The binder covers a patch of its target, a DUF3617 family protein from Alphaproteobacteria, where the exposed edge of a beta strand lies beside a short helix and another strand. The edge offers backbone hydrogen bonds, hydrophobic side chains lie next to it, and arginines and polar loops border the site.

Target sequence: MRGKLIGIAVAAFAGAACASSGGSYEMSEKVSTRLAEFERTGDYQTCLGLRRINQINPLDERNFLVRVGVNQYYLNKVSGNCNGADRSFNRIQYTTSISQLCRNEIISVVDNTSGFFVGSCSLGDFERLEKKPDDAEAEQDES

Starting design, a 65-residue minibinder: PREVEKETEKGILKFKVDEDGKVIEFSILREDKEKGTLTGFFYNPERFRDYSDEELEAVYRRQLQ

Predicted complex (target, then binder):
């Protein structure tokens, strides 16, 4: 009799996969190209004044490019994934009584057409960015 | 590109406009003075590449009532 029951304990390794559930993040070429216009300064701050923010651009579900005024840029790496944040038919929305947008606060992702809640995520710190010199023709605030 | 802000009774519209006069970035800061709150609405720039002026106006009228 050659009917062998192959007792495969391969499924037991699935538990080790849970230990790596954070997964690797791989930045798209589009996001890489956009961020390559900047140098990261390593200068972080906890909050930005909401009135001063002109744009929050979710480059992907983890990396938000935030512009204050004409040419001040910050990188905010959100906690985990901000699901749906980078879809063009969604918007970023935040309400505050303190006029600030801060680390660890929850922002909302909302569908533009329906107004329905899509998701939310928690902000990280705001890292100040500097435009690289080869793009200097665009901004006066460098003076 | 240039920055344009328009104040309204209920908040501020913030535009970035290219040399052809087309809006390429848009956000809204809505103020609720009774509640003492501010709400920021930050729209995806890729979405606006296809908006007409009428569509853009409909967006901010809805948010500012």
């Amino acid at each position: 009799m050659r009917g062998k029951l192959i007792g495969i304990a391969v499924a037991a390794f699935a538990g080790a996969a849970c230990a790596s559930s954070g997964g690797s993040y791989e930045m798209s070429e589009k996001v890489s190209t956009r961020l390559a216009e900047f140098e990261r300064t390593g200068d972080y701050q906890t909050c930005l004044g909401l009135r001063r923010i002109n744009q929050i651009n979710p480059l992907d579900e983890r990396n938000f490019l935030v512009r204050v005024g004409v040419n001040q840029y910050y990188l905010n790496k959100v906690s985990g994934n901000c699901n749906g944040a980078d879809r063009s038919f969604n918007r970023i929305q935040y309400t505050t009584s303190i006029s600030q947008l801060c680390r660890n606060e929850i922002i909302s992702v909302v569908d533009n057409t329906s107004g329905f809640f899509v998701g939310s995520c928690s902000l990280g710190d705001f890292e100040r960015l500097e435009k690289k010199p080869d793009d200097a023709e665009a901004e006066q605030d460098e003076s | 590109p240039r920055e344009v802000e328009k104040e309204t009774e209920k908040g501020i519209l913030k535009f970035k406009v290219d040399e052809d006069g087309k809006v390429i970035e848009f956000s809204i800061l809505r103020e609720d003075k009774e509640k003492g709150t501010l709400t920021g609405f930050f729209y995806n720039p890729e979405r606006f590449r296809d908006y007409s002026d009428e569509e853009l106006e409909a967006v901010y009228r809805r948010q500012l009532q």

Every structure and every verdict on binding here is computed, not measured. In the starting model, the binder's fourth strand pairs with the target's edge, joining binder Leu38, Gly40 and Phe42 to target Thr96, Tyr94 and Ile92. Binder Glu3 and Glu25 form salt bridges with target Arg67. All substitutions are in the binder, and each trial is made on and compared with the current lead, initially the starting design.

Trial 1, F41V, leaves predicted binding about the same. Binder Phe41 lies against target Arg91 and Gln93, while the smaller valine reaches only Gln93. Valine suits a strand, and the ring appears dispensable here. The starting design remains the current lead.

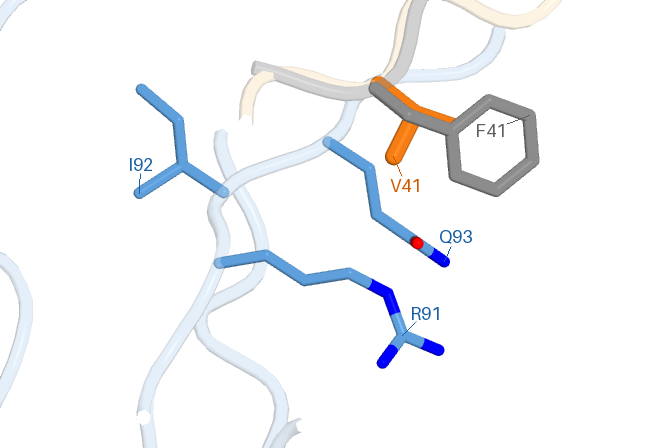
F41V beside target Arg91, Ile92 and Gln93, with the old side chain in gray, the new one in orange and target residues in blue. Here and below, any dashes link polar atoms that lie close in one sampled model; a bond that most other predictions lack is treated as absent in the text.

Trial 2 makes T37V and ranks about level with the current lead. Valine replaces threonine's hydroxyl with a methyl and rests against the same target residues, Thr95, Thr96 and Ser97, so the hydroxyl probably contributes little. The substitution is not kept.

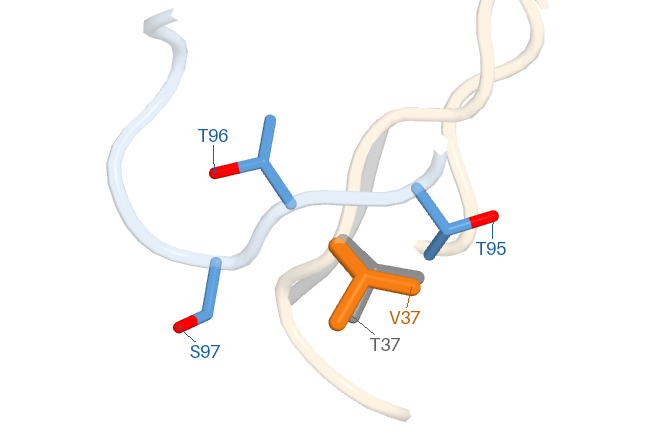
T37V next to target Thr95, Thr96 and Ser97.

Trial 3 combines L29I, F41M and F42Y, and predicted binding is essentially unchanged. Binder Ile29 still meets target Leu50 and Arg51, and binder Met41 still meets target Arg91 and Gln93. Binder Tyr42 keeps the backbone pairing but trades packing against target Leu50 and Ile92 for Asn54 and Tyr94, hydrogen bonding to the latter. These side chains seem to do much the same work as the originals, and none is carried forward.

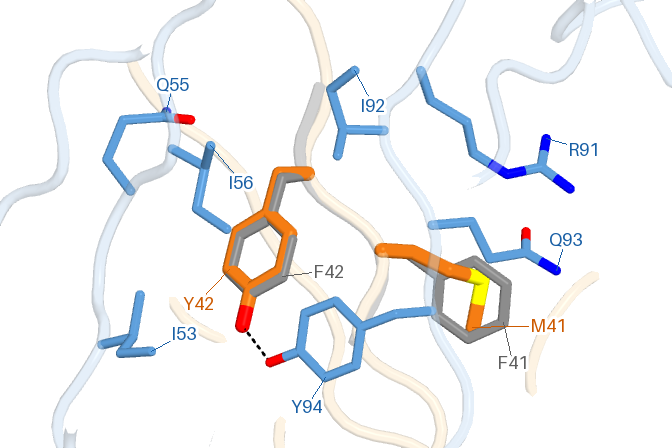
F42Y and F41M among target Ile53, Gln55, Ile56 and Arg91 through Tyr94.

In trial 4, K14L, F41R and Y43F give a far poorer predicted binder. Leucine cannot make the hydrogen bonds that binder Lys14 donates to the backbone of target Arg51 and Ile53. Binder Arg41 puts a positive charge near target Arg91, and position 43 loses its hydrogen bond with target Gln55. Lost polar contacts and charge repulsion are both plausible causes, and the trial cannot separate them.

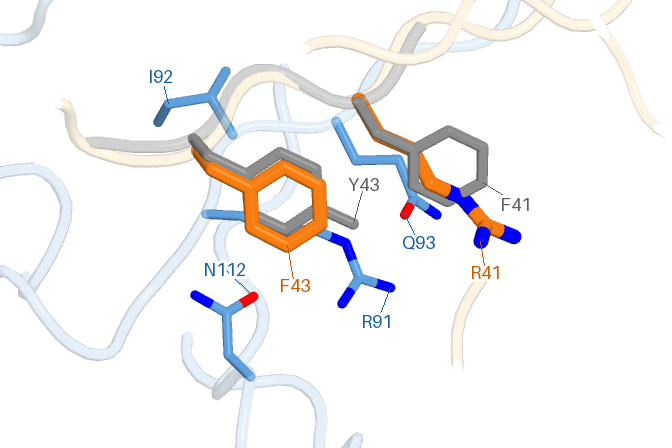
F41R and Y43F with target Arg91, Ile92, Gln93 and Asn112.

Trial 5 introduces E3H, K16E and F42P, and predicted binding is greatly reduced. Proline has no amide hydrogen, and binder position 42 loses its backbone bond to target Ile92. Binder His3 gives up the salt bridge to target Arg67, although binder Glu16 gains a hydrogen bond to target Asn54. Interrupted strand pairing is a likely contributor, but it is not tested alone.

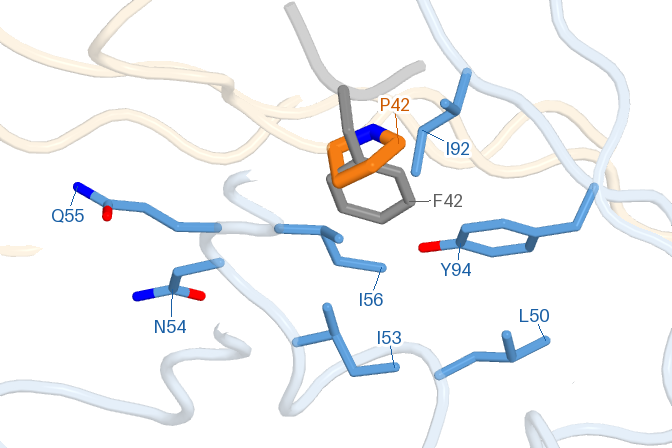
F42P among target Leu50, Ile53, Ile56, Ile92 and Tyr94.

Trial 6, with E31D, L38W and G40W, ranks higher. Both tryptophans lie against target Leu50 and preserve the backbone pairing, and binder Trp40 also hydrogen bonds to that leucine's backbone. The shorter binder Asp31 loses the salt bridge to target Arg51, which pairs with binder Glu7 instead. More hydrophobic cover around target Leu50 may explain the gain, though no single substitution can be credited. All three are carried forward as the current lead.

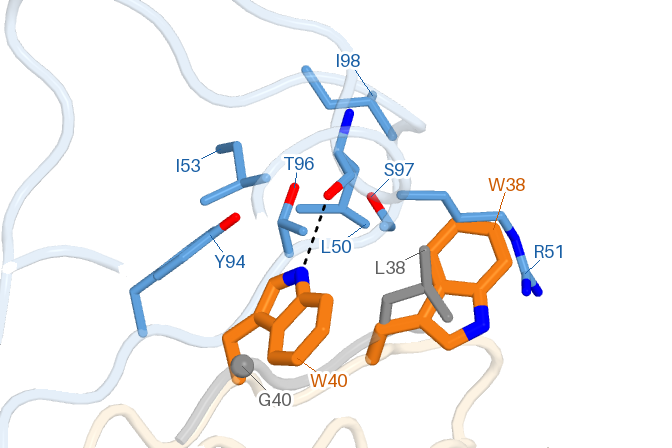
L38W and G40W near target Leu50, Arg51, Tyr94 and Thr96.

Trial 7 makes K14Y, Y43R and N44E, and ranks far worse. The variant cannot be placed reliably on the target, so its contacts are unknown. In the current lead, binder Lys14, Tyr43 and Asn44 hydrogen bond to separate parts of the target, around Arg51, at Gln55 and at Asp86 respectively. Disturbing them together may remove too much of what positions the binder.

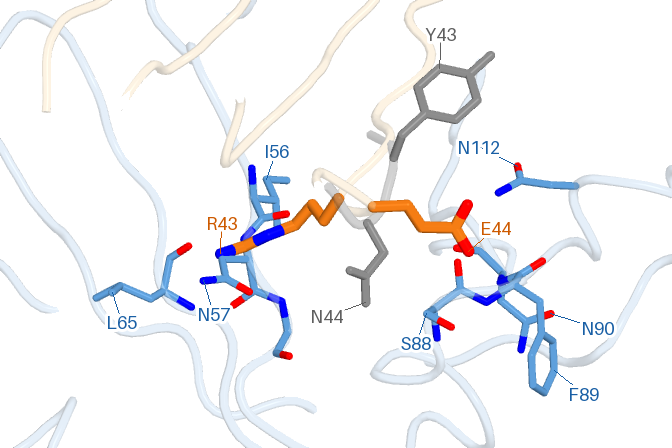
Y43R and N44E laid onto the earlier design's pose, near target Ile56, Pro58, Ser88 and Asn112.

With E3D, F26Q and F48Y, trial 8 is a much poorer predicted binder. The contacts do not explain this well: binder Asp3 keeps the salt bridge to target Arg67, and the two replaced phenylalanines only graze target Gln55 and Asn112. One or both rings may instead support the binder's own fold, where more polar side chains would fit less well.

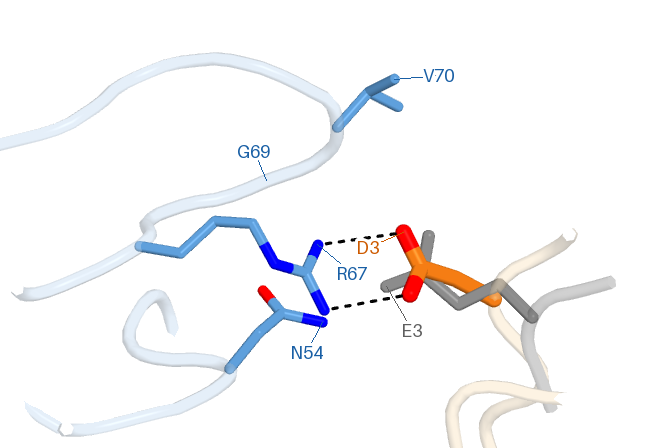
E3D near target Asn54, Arg67, Gly69 and Val70.

Trial 9 is F42D alone, and it ranks lower. Binder Asp42 keeps the backbone bond to target Ile92 and adds a hydrogen bond to the backbone of target Ile56, but loses the ring's contact with target Ile53. Since the pairing survives, the likely cost is putting a small, charged group among hydrophobic side chains.

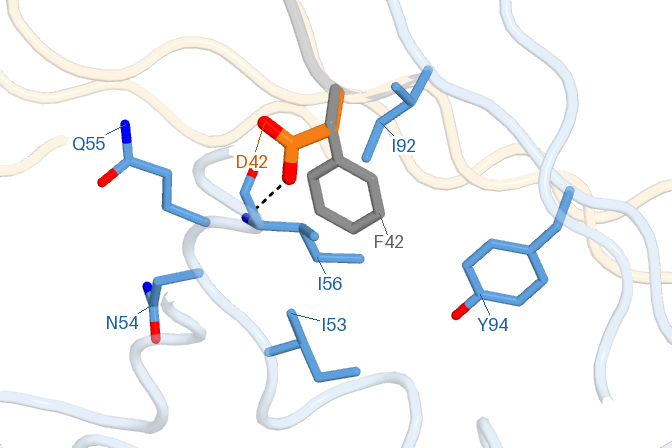
F42D among target Ile53, Gln55, Ile56, Ile92 and Tyr94.

Trial 10 brings together E25T, F26S and N44H, and predicted binding falls sharply. Binder Thr25 loses glutamate's salt bridge to target Arg67 and most of its packing against Arg67 and Gln55. Binder His44 retains the hydrogen bond to target Asp86, but nearby binder Glu46 and Arg47 lose contact with the target loop carrying Ser88 and Phe89. The missing ring at binder position 26 could also contribute.

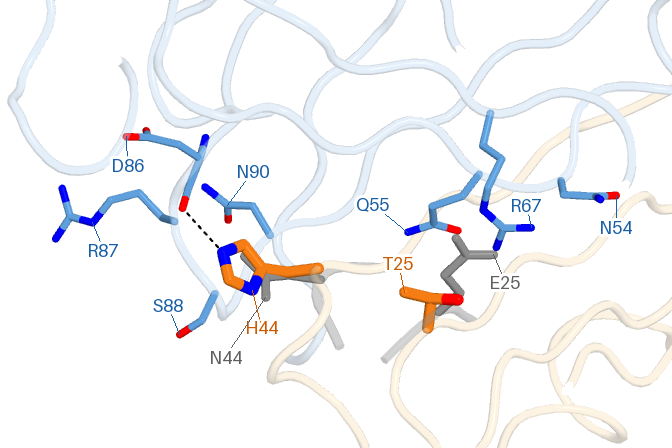
N44H and E25T with target Gln55, Arg67, Asp86, Arg87 and Ser88.

Trial 11, with K16E, N44L and Q63E, ranks far lower. The charge changes look favorable, as binder position 16 no longer holds a positive charge near target Arg67 and binder Glu63 forms a salt bridge with target Arg91. However, binder Leu44 cannot make asparagine's hydrogen bond to the backbone of target Asp86, and the bridge from binder Glu7 to target Arg51 disappears. These losses may outweigh the gains.

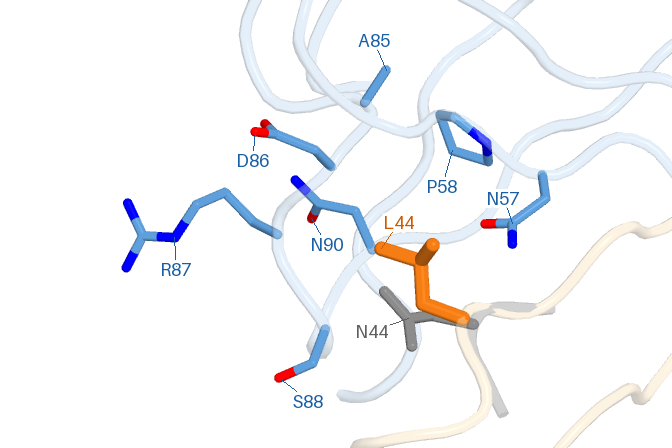
N44L beside target Pro58, Asp86, Arg87 and Ser88.

Trial 12 makes F26R, E46Q and F48N, and predicted binding is much reduced. Binder Gln46 eases away from target Ser88, and binder Asn48 loses a glancing contact with target Asn112. Such changes seem too small for the result. As in trial 8, binder Phe26 and Phe48 both become more polar, which again suggests a cost within the binder.

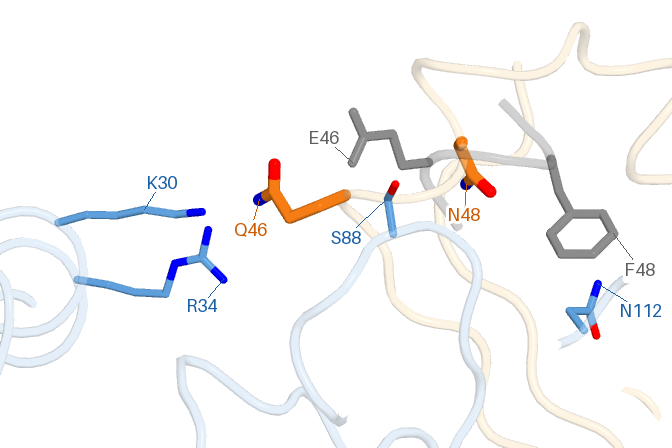
E46Q and F48N with target Lys30, Arg34, Ser88 and Asn112.

In trial 13, W40G gives a better predicted binder. Restoring glycine removes the indole's contacts with target Leu50 but keeps the backbone bond to target Tyr94, and binder Leu29 regains its place against Leu50. The tryptophan may have been crowding this spot. The gain in trial 6 therefore appears to come from L38W, E31D or both. This variant, which retains those two substitutions, becomes the current lead.

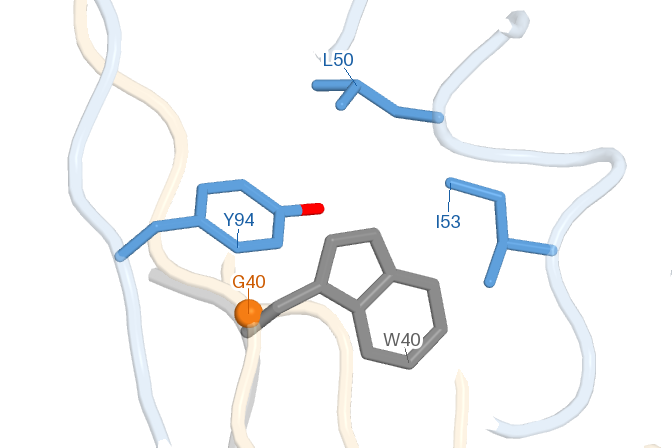
W40G beside target Leu50, Ile53 and Tyr94.

Trial 14 combines E7Q, E25I and E46D, and ranks much worse. None of the new side chains keeps a steady hold on the target. The salt bridges from binder positions 7 and 25 to target Arg51 and Arg67 are gone, as is the contact from position 46 to target Ser88. The drop may reflect several losses adding up around the rim of the site.

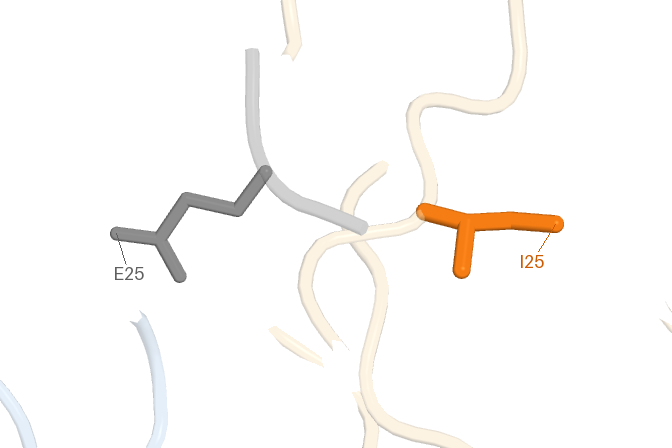
E25I with the old binder laid onto the new pose and no target residue close enough to draw.

Trial 15 introduces E25L, F26A and R47Q, and is a far poorer predicted binder. Binder Leu25 fails to engage target Gln55 or Arg67, while binder Gln47 stays against target Phe89 and also reaches Asn112. The clearest interface loss is at position 25, but cutting binder Phe26 back to alanine could matter as much or more.

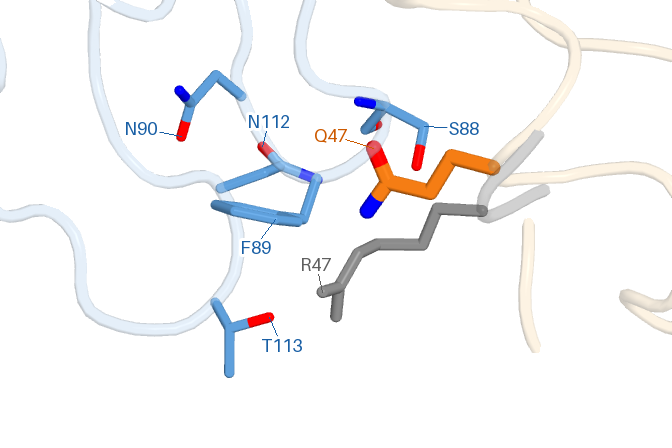
R47Q near target Ser88, Phe89 and Asn112.

Trial 16, I12M, makes no appreciable difference to predicted binding. Binder Ile12 rests against target Arg51, whereas methionine only brushes it, which suggests that this contact is a minor one. The current lead stands.

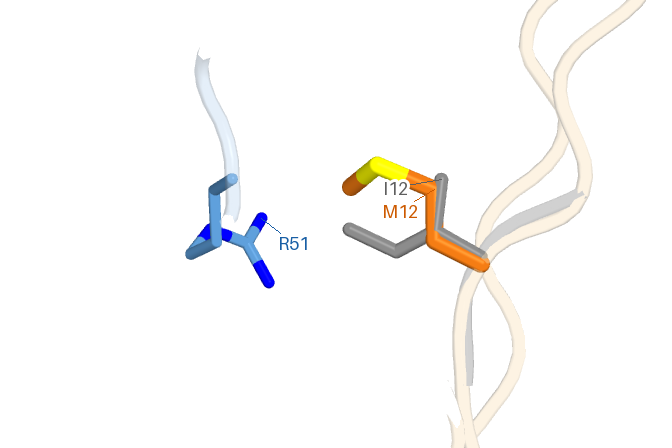
I12M beside target Arg51.

Trial 17 makes F26H alone and ranks far lower. Both rings merely skim target Gln55, yet binder Lys14 loses hydrogen bonds to target Ile53 and Asn54, and binder Glu25 loses its packing against target Arg67. Binder Phe26 probably supports the sheet that presents these residues. Its replacement could thus account for much of the decline in trials 8, 10, 12 and 15, which weakens the case against the other substitutions in those trials.

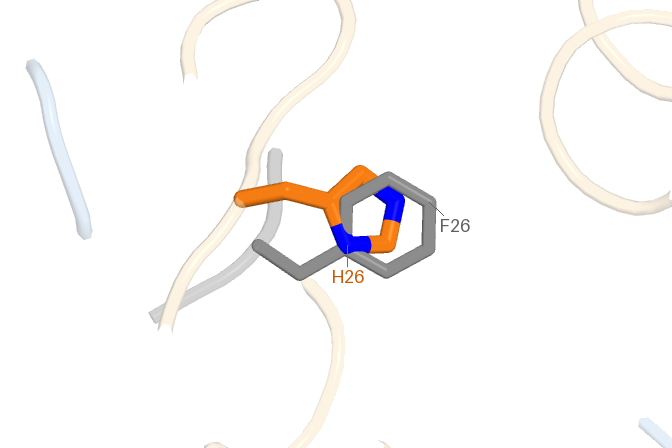
F26H, with no target residue near enough to be shown.

Trial 18, E25W, ranks about the same and is not adopted. Tryptophan gives up the salt bridge to target Arg67 but lies against target Asn54, Gln55 and Arg67. A broad aromatic face can pair well with arginine, so packing may compensate for the lost charge. Threonine, isoleucine and leucine make little or no contact from this position, although none is tested alone.

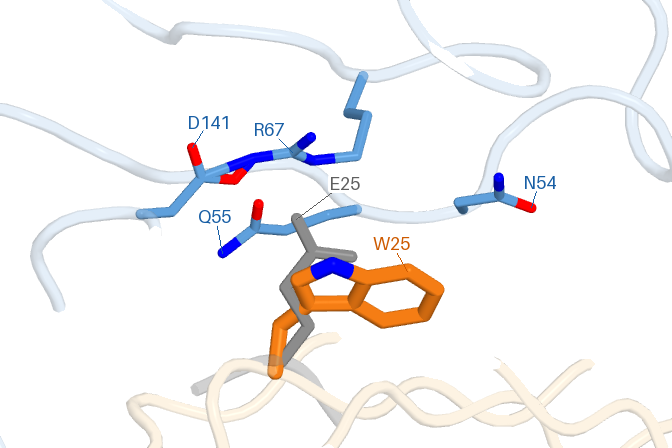
E25W with target Asn54, Gln55, Arg67 and Asp141.

The best design overall is the one from trial 13. It differs from the start only by E31D and L38W, ranks far higher than the start, and has a confidently predicted interface.

Final sequence: PREVEKETEKGILKFKVDEDGKVIEFSILRDDKEKGTWTGFFYNPERFRDYSDEELEAVYRRQLQ

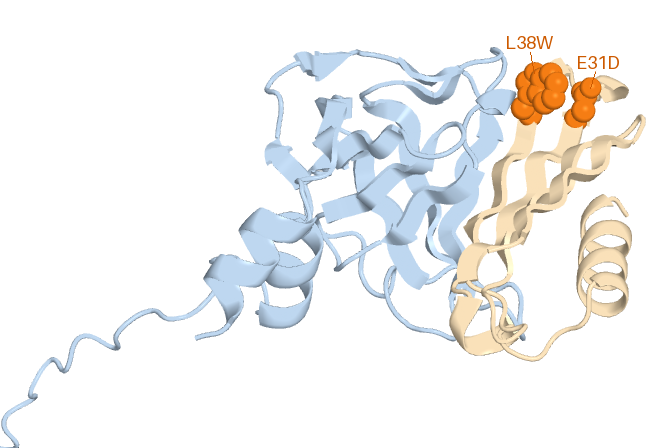
The whole final complex, with the target in pale blue, the binder in pale orange and the side chains that differ from the start as orange spheres.

The predictions favor a binder strand that pairs through positions 38, 40 and 42 with target Thr96, Tyr94 and Ile92. At binder position 38 they favor tryptophan, which covers target Leu50, Ile98 and Ser99, although its effect is never separated from that of E31D. Position 40 does better with glycine than with tryptophan. Position 42 suits an aromatic ring among target Ile53, Ile56 and Tyr94, with phenylalanine retained and tyrosine apparently tolerated. Binder positions 12, 37 and 41 accept the uncharged, hydrophobic replacements tried.

Around that strand, the favored designs keep binder Lys14 and Asn44 as hydrogen bond donors to the target backbone, binder Tyr43 against target Arg91 and Asn112, and acidic side chains facing target Arg51 and Arg67. The evidence for these comes from combined substitutions and is less certain. Binder position 25 seems to need a side chain that reaches target Gln55 and Arg67, and either glutamate or tryptophan serves.

The predictions argue against aspartate at binder position 42 and, more tentatively, against proline there or a positive charge at position 41 beside target Arg91. They also favor leaving binder Phe26 in place: it hardly meets the target, yet every variant that replaces it with something smaller or more polar is a far poorer predicted binder.